The target is the Fe2OG dioxygenase domain of human transmembrane prolyl 4-hydroxylase: LSEPLQVVRYGEGGHYHAHVDSGPVYPETICSHTKLVANESVPFETSCRYMTVLFYLNNVTGGGETVFPVADNRTYDEMSLIQDDVDLRDTRRHCDKGNLRVKPQQGTAVFWYNYLPDGQGWVGDVDDYSLHGGCLVTRGTKWIANNWINV

The starting design was a minibinder of 79 residues: GPARQMAILLRVADQLLKLPPEGGRMLFVVFVVDGKVIFQRINRNNRVVGEATISVKEFEKLSESQIYQLVLDWVEKNQ

The site lay along the target's beta structure. The binder's first helix rested on a hydrophobic face that included target Met51, Phe55 and Phe111, while its first strand made backbone hydrogen bonds to target Gly107, Ala109 and Phe111. The loop between helix and strand reached target Phe68, Leu100 and Tyr129. All structures and binding effects here were predicted from computer models, and none was measured.

## Candidate 1: a valine and two tyrosines

Leu17Val/Asn43Tyr/Asn45Tyr left the modelled interface about level with the starting design, which remained the current lead. At the end of the helix, binder Val17 kept leucine's contacts with target Met51 and Ile149 and added Tyr50. Binder Tyr45 gave a previously unengaged loop position a backbone hydrogen bond to target Asn99, while Tyr43 stayed peripheral. Packing lost elsewhere, including against target Trp112, may have offset these gains.

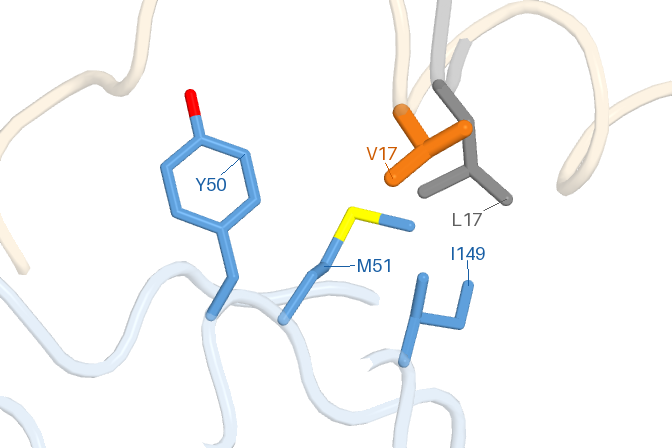
Leu17Val beside target Tyr50, Met51 and Ile149, with the old side chain in gray, the new one in orange and target residues in blue. Throughout, dashed lines are the polar contacts of just the one model drawn; the description keeps to bonds found in a majority of the models.

## Candidate 2: isoleucines around the start of the first strand

The calculation was essentially indifferent to Leu27Ile/Val29Ile/Asn45His. Binder Ile27 still met target Phe68, Leu100 and Trp112 but no longer Val110, and binder Ile29 traded target Val110 for Val102. The new loop histidine formed a backbone hydrogen bond with target Asp72. Exchanging similar hydrophobic side chains apparently rearranged the packing without improving it.

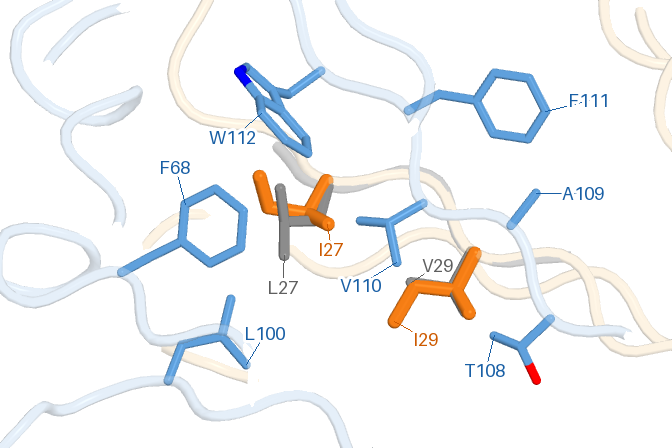
Leu27Ile/Val29Ile near target Phe68, Leu100, Val110 and Trp112.

## Candidate 3: two strands and a loop

Val32Tyr/Arg44Val/Asn45Ile made the modelled interface deteriorate sharply. Binder Val32 had made a backbone hydrogen bond to target Gly107, whereas tyrosine only rested against it, and binder Gln5 and Leu9 lost touch with the same glycine. Binder Val44 and Ile45 gained contacts along the target's Ala71 to Asn73 loop. A bulky ring may have disrupted the end of the strand pairing, though its effect was not isolated.

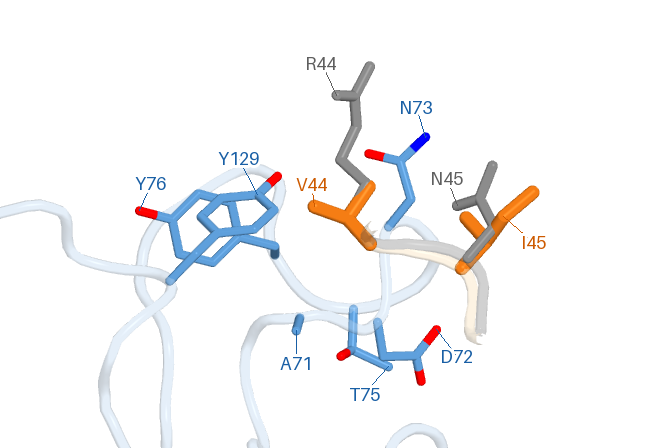
Arg44Val/Asn45Ile beside target Ala71, Asp72, Asn73 and Tyr129.

## Candidate 4: loop tyrosines and a strand methionine

Gly23Tyr/Met26Tyr/Val30Met was disfavored by the calculation. Both loop positions only grazed the target, before and after. Binder Met30 preserved valine's backbone bond to target Ala109 and its packing against Phe111, so these contacts do not explain the decline. Possible costs were the loss of a flexible glycine and of a valine, whose branched shape suits strands.

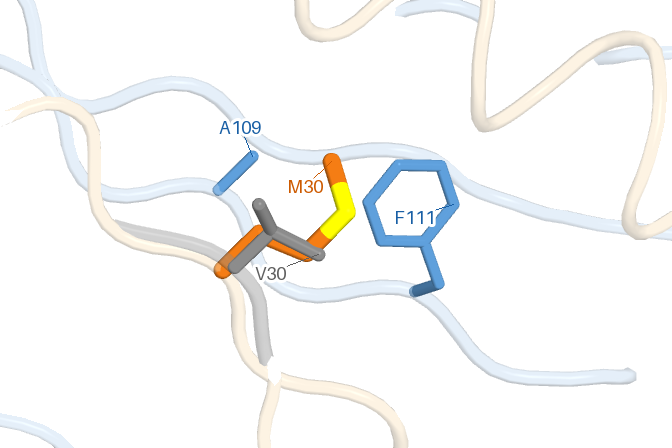
Val30Met next to target Ala109 and Phe111.

## Candidate 5: the strand's phenylalanines

With Glu22Leu/Phe28Val/Phe31Lys, the modelled interface held steady. Binder Val28 retained the backbone bond and packing with target Phe111 but gave up Tyr113, which binder Leu22 now met from the loop. Binder Lys31 lay against target Thr108 as phenylalanine had. Neither aromatic ring seemed essential in this combination.

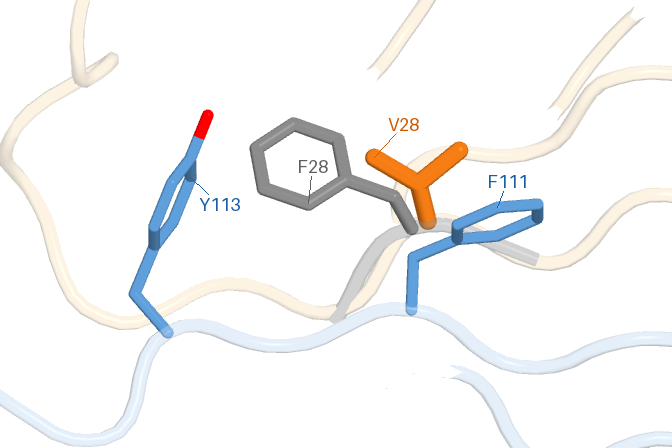
Phe28Val beside target Phe111 and Tyr113.

## Candidate 6: hydrophobic exchanges along the helix

The modelled interface deteriorated with Ala13Val/Leu17Met/Ile42Met. Binder position 13 switched from target Phe111 to Val53 and Phe55, and binder Met17 kept target Ile149 but exchanged Met51 for Ser2. On the binder's strands, Met42 remained marginal and Val30 lost its packing against target Phe111. Poorer coverage of that ring, or valine's modest fit to a helix, could have contributed.

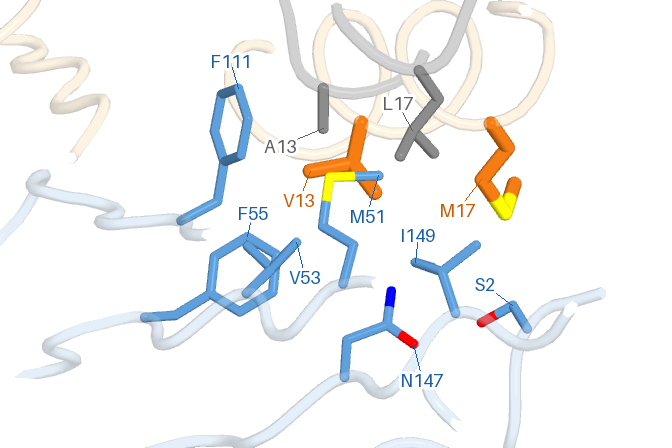
Ala13Val/Leu17Met among target Ser2, Met51, Val53, Phe55, Phe111 and Ile149.

## Candidate 7: the two methionines

Met6Leu/Met26Phe made no appreciable difference to the calculation. On the helix, binder Leu6 covered target Phe55 as methionine had, consistent with either aliphatic chain serving there. Binder Phe26, like its predecessor, only brushed the target from the loop.

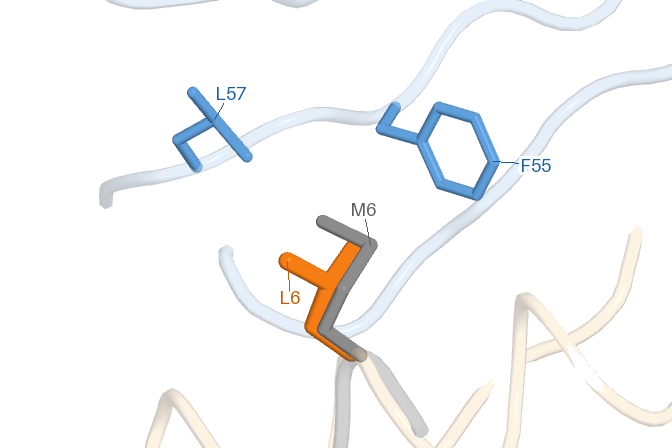
Met6Leu near target Phe55 and Leu57.

## Candidate 8: both ends of the helix and the strand

Pro2His/Leu16Tyr/Val30Met was strongly disfavored. The binder could no longer be placed reliably on the target, so its new contacts could not be interpreted. Binder Leu16 and Val30 had both leaned on target Phe111, and enlarging them together may have crowded that spot, but this is conjecture.

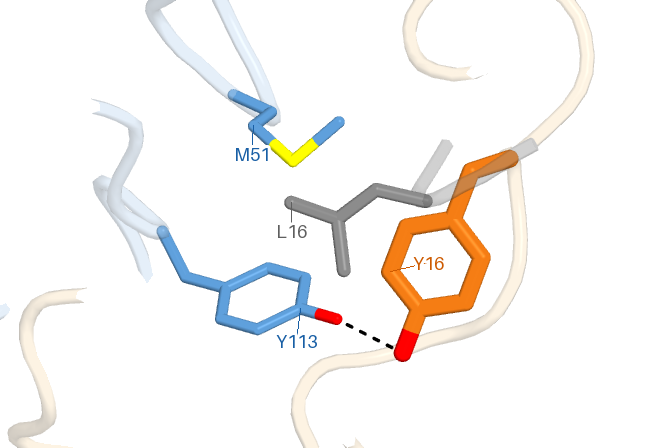
Leu16Tyr near target Met51 and Tyr113, with the old binder laid onto the new pose.

## Candidate 9: a helix methionine and a strand lysine

Leu16Met/Phe31Lys improved the modelled interface and became the current lead. Binder Met16 kept leucine's contact with target Phe111 and also reached Met51, which binder Leu17 relinquished. Binder Lys31 maintained the packing against target Thr108. Methionine's longer, flexible chain plausibly suited the space between two hydrophobic residues, although the lysine may have shared the credit.

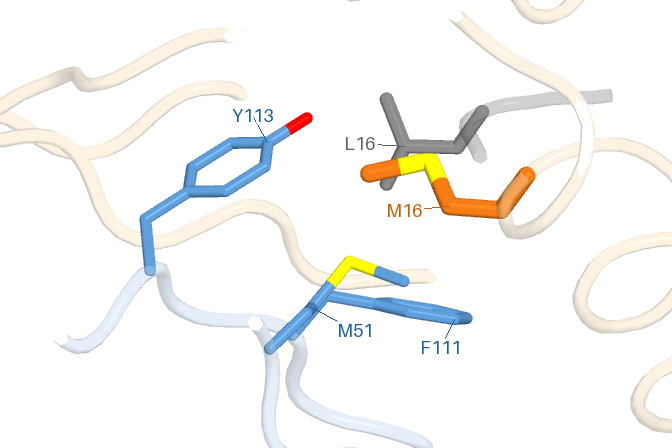
Leu16Met among target Met51, Phe111 and Tyr113.

## Candidate 10: an arginine in mid-helix

Pro2Leu/Ala13Arg/Phe28Val came out about even with the current lead in the calculation and was not kept. Binder Leu2 packed against target Leu57 and Gln106, where proline had made little contact. Binder Arg13 retained target Phe111 and added Val53 and a hydrogen bond to Asn147. Against that, binder Val28 lost target Tyr113 and binder Met16 lost target Met51, perhaps cancelling the gains.

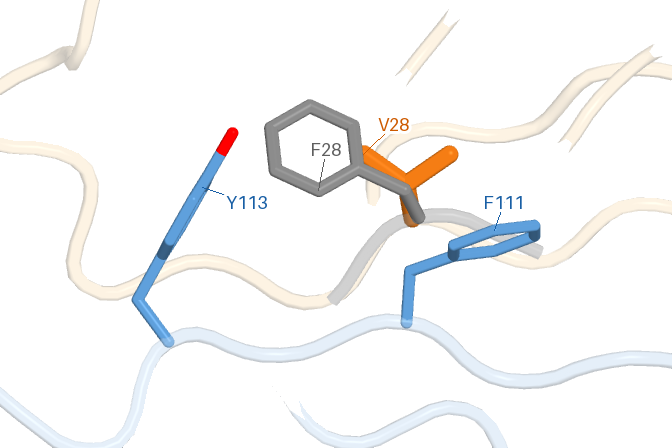
Phe28Val with target Phe111 and Tyr113.

## Candidate 11: the arginine with a loop isoleucine

Ala13Arg/Leu27Ile/Phe28Val was slightly favored by the calculation, and all three replacements joined the current lead. Binder Arg13 again lay across target Val53 and Phe111 and bonded to Asn147, a natural arrangement for a hydrocarbon stem with a polar tip. Binder Ile27 kept only target Phe68 and Leu100, and Val28 only its backbone bond to target Phe111.

This time binder Met16 held on to target Met51 and gained packing and a backbone hydrogen bond with Tyr113. The reshaped loop and strand may have let the helix settle better. Each replacement had already appeared in a candidate that made no difference, which suggests that the combination mattered.

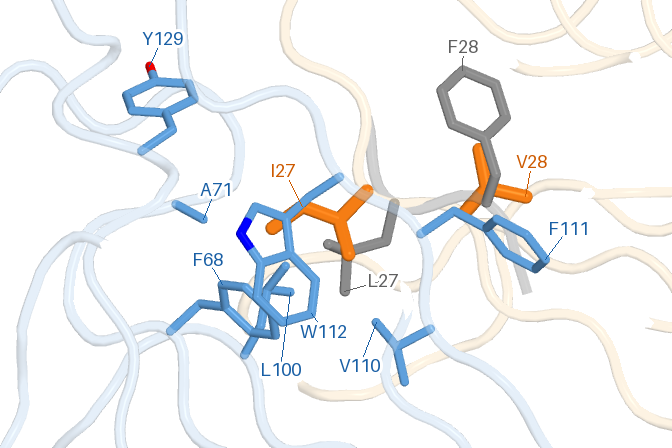
Leu27Ile/Phe28Val near target Phe68, Leu100, Val110, Phe111 and Trp112.

## Candidate 12: loop changes and a charge reversal

Gly24Val/Ile27Leu/Arg41Glu caused a slight deterioration of the modelled interface. Binder Val24 reached target Leu116 and Pro117, and the restored Leu27 recovered target Val110 and Trp112. However, binder Arg41 had formed a salt bridge with target Asp72, which a negatively charged glutamate could not maintain. The binder also shifted, and its Met16 lost target Met51 and the bond to Tyr113. Those losses may have outweighed the extra packing.

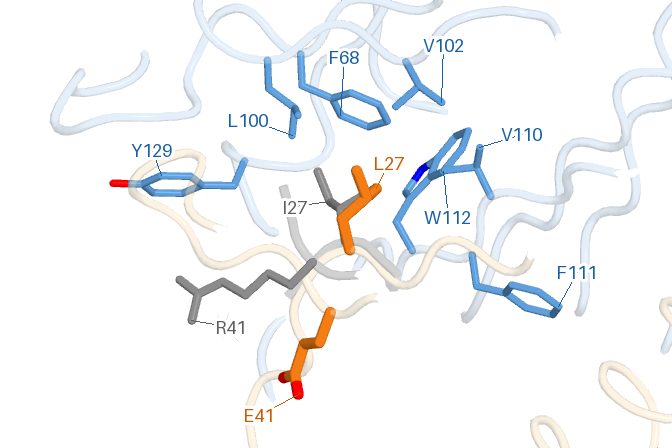
Ile27Leu/Arg41Glu with target Phe68, Leu100, Val110 and Trp112.

## Candidate 13: one larger side chain, one smaller

The calculation disfavored Met6Phe/Met26Ala. Binder Phe6 kept target Phe55 and added target Leu5, while binder Ala26 stayed at the fringe, as methionine had. The contacts offer no clear explanation. A rigid ring might fit the helix face less well, or alanine might support the loop less than a larger residue.

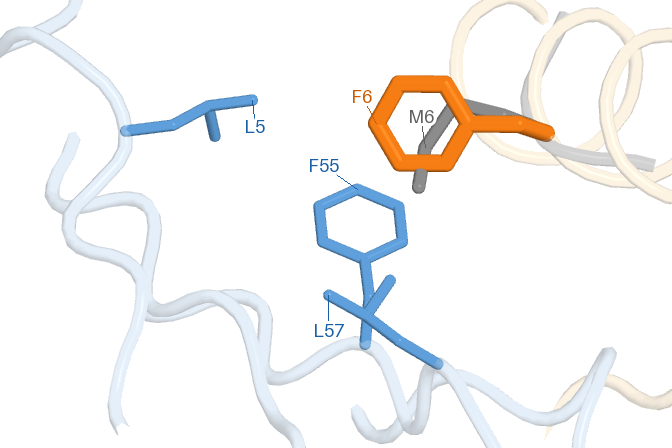
Met6Phe beside target Leu5, Phe55 and Leu57.

## Candidate 14: aromatics on the first and third strands

After Ile27Val/Val28Tyr/Asn46Trp, the modelled interface was no better or worse, and the current lead stayed. Binder Val27 kept target Phe68 and Leu100, and binder Tyr28 restored ring packing against target Phe111 and Tyr113. Binder Trp46 exchanged asparagine's hydrogen bond to the target's Arg101 backbone for a broad patch including Val70, Leu100 and Tyr129. Binder Met16 again lost target Met51 and its bond to Tyr113, so added bulk seemed to trade one set of interactions for another.

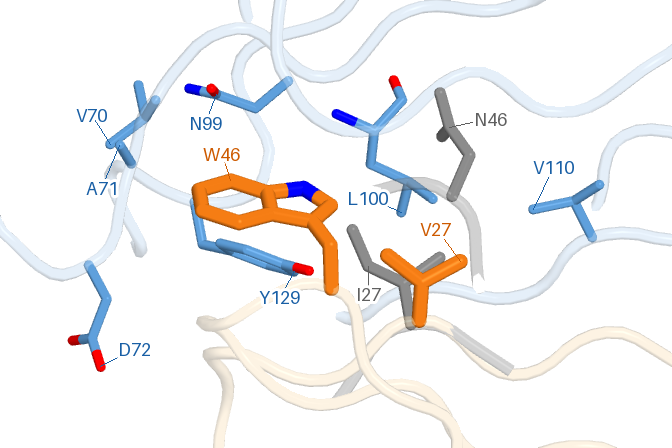
Ile27Val/Asn46Trp among target Val70, Ala71, Asn99, Leu100 and Tyr129.

## Candidate 15: lysines on the second strand

Arg41Lys/Ile42Lys was neither favored nor disfavored, and was not carried forward. Despite its positive charge, binder Lys41 did not preserve the salt bridge to target Asp72, and position 42 remained peripheral. A new salt bridge between binder Arg25 and target Glu78 may have compensated. The Arg41 bridge therefore did not appear indispensable.

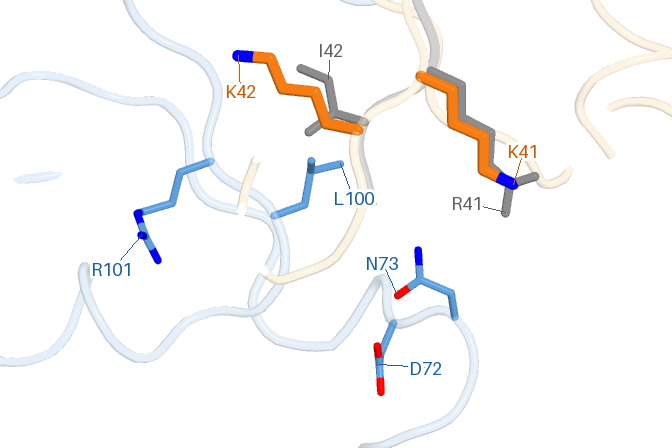
Arg41Lys/Ile42Lys near target Asp72, Asn73, Leu100 and Arg101.

## Candidate 16: the helix ends and the following loop

Pro2Leu/Leu17Arg/Glu22Tyr improved the modelled interface slightly and became the current lead. Binder Leu2 again met target Leu57 and Gln106, and nearby binder Gln5, Met6 and Leu9 gained packing too. Binder Arg17 preserved leucine's contacts with target Met51 and Ile149, presumably through its stem, while binder Tyr22 found no lasting partner. A better seated helix start is a plausible reason, though Pro2Leu had brought no net gain alongside other replacements in candidate 10.

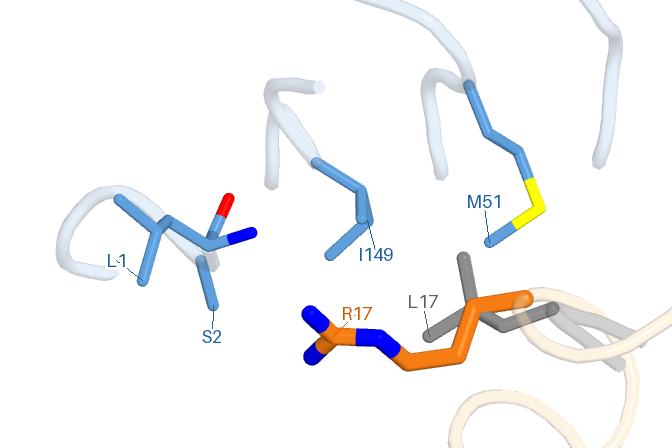
Leu17Arg beside target Leu1, Ser2, Met51 and Ile149.

## What the predictions favor

Candidate 16 was the best design overall, and the calculation favored it over the start by a wide margin. It carried Pro2Leu/Ala13Arg/Leu16Met/Leu17Arg/Glu22Tyr/Leu27Ile/Phe28Val/Phe31Lys.

Its sequence was: GLARQMAILLRVRDQMRKLPPYGGRMIVVVKVVDGKVIFQRINRNNRVVGEATISVKEFEKLSESQIYQLVLDWVEKNQ

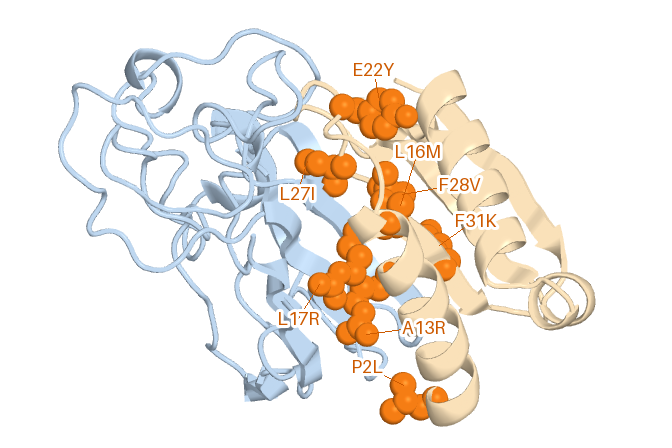
The whole final complex, with the target in pale blue, the binder in pale orange and side chains that differ from the start as orange spheres.

For this target, the predictions favor a paired strand beside a closely fitted helix. Binder positions 28, 30 and 32 supplied backbone hydrogen bonds to target Phe111, Ala109 and Gly107, and valine served at all three. Just before the strand, a branched hydrophobic residue at 27 covered target Phe68 and Leu100.

On the helix, the favored pattern had aliphatic side chains at binder positions 2, 6, 9 and 10 over target Phe55 and Leu57, and a flexible methionine at 16 spanning target Met51, Phe111 and Tyr113. Arginine fitted at binder positions 13 and 17, where it could pack against hydrophobic residues and, from 13, bond to target Asn147.

The replacements to be wary of are tyrosine at binder position 16 or 32, methionine at 30, phenylalanine at 6, valine at 13 and bulkier residues in place of the loop glycines, although each was disfavored only in company with other changes. Extra contacts around the rim were a poor guide by themselves. The favored designs kept the strand pairing intact while extending the helix's reach across the target's hydrophobic face.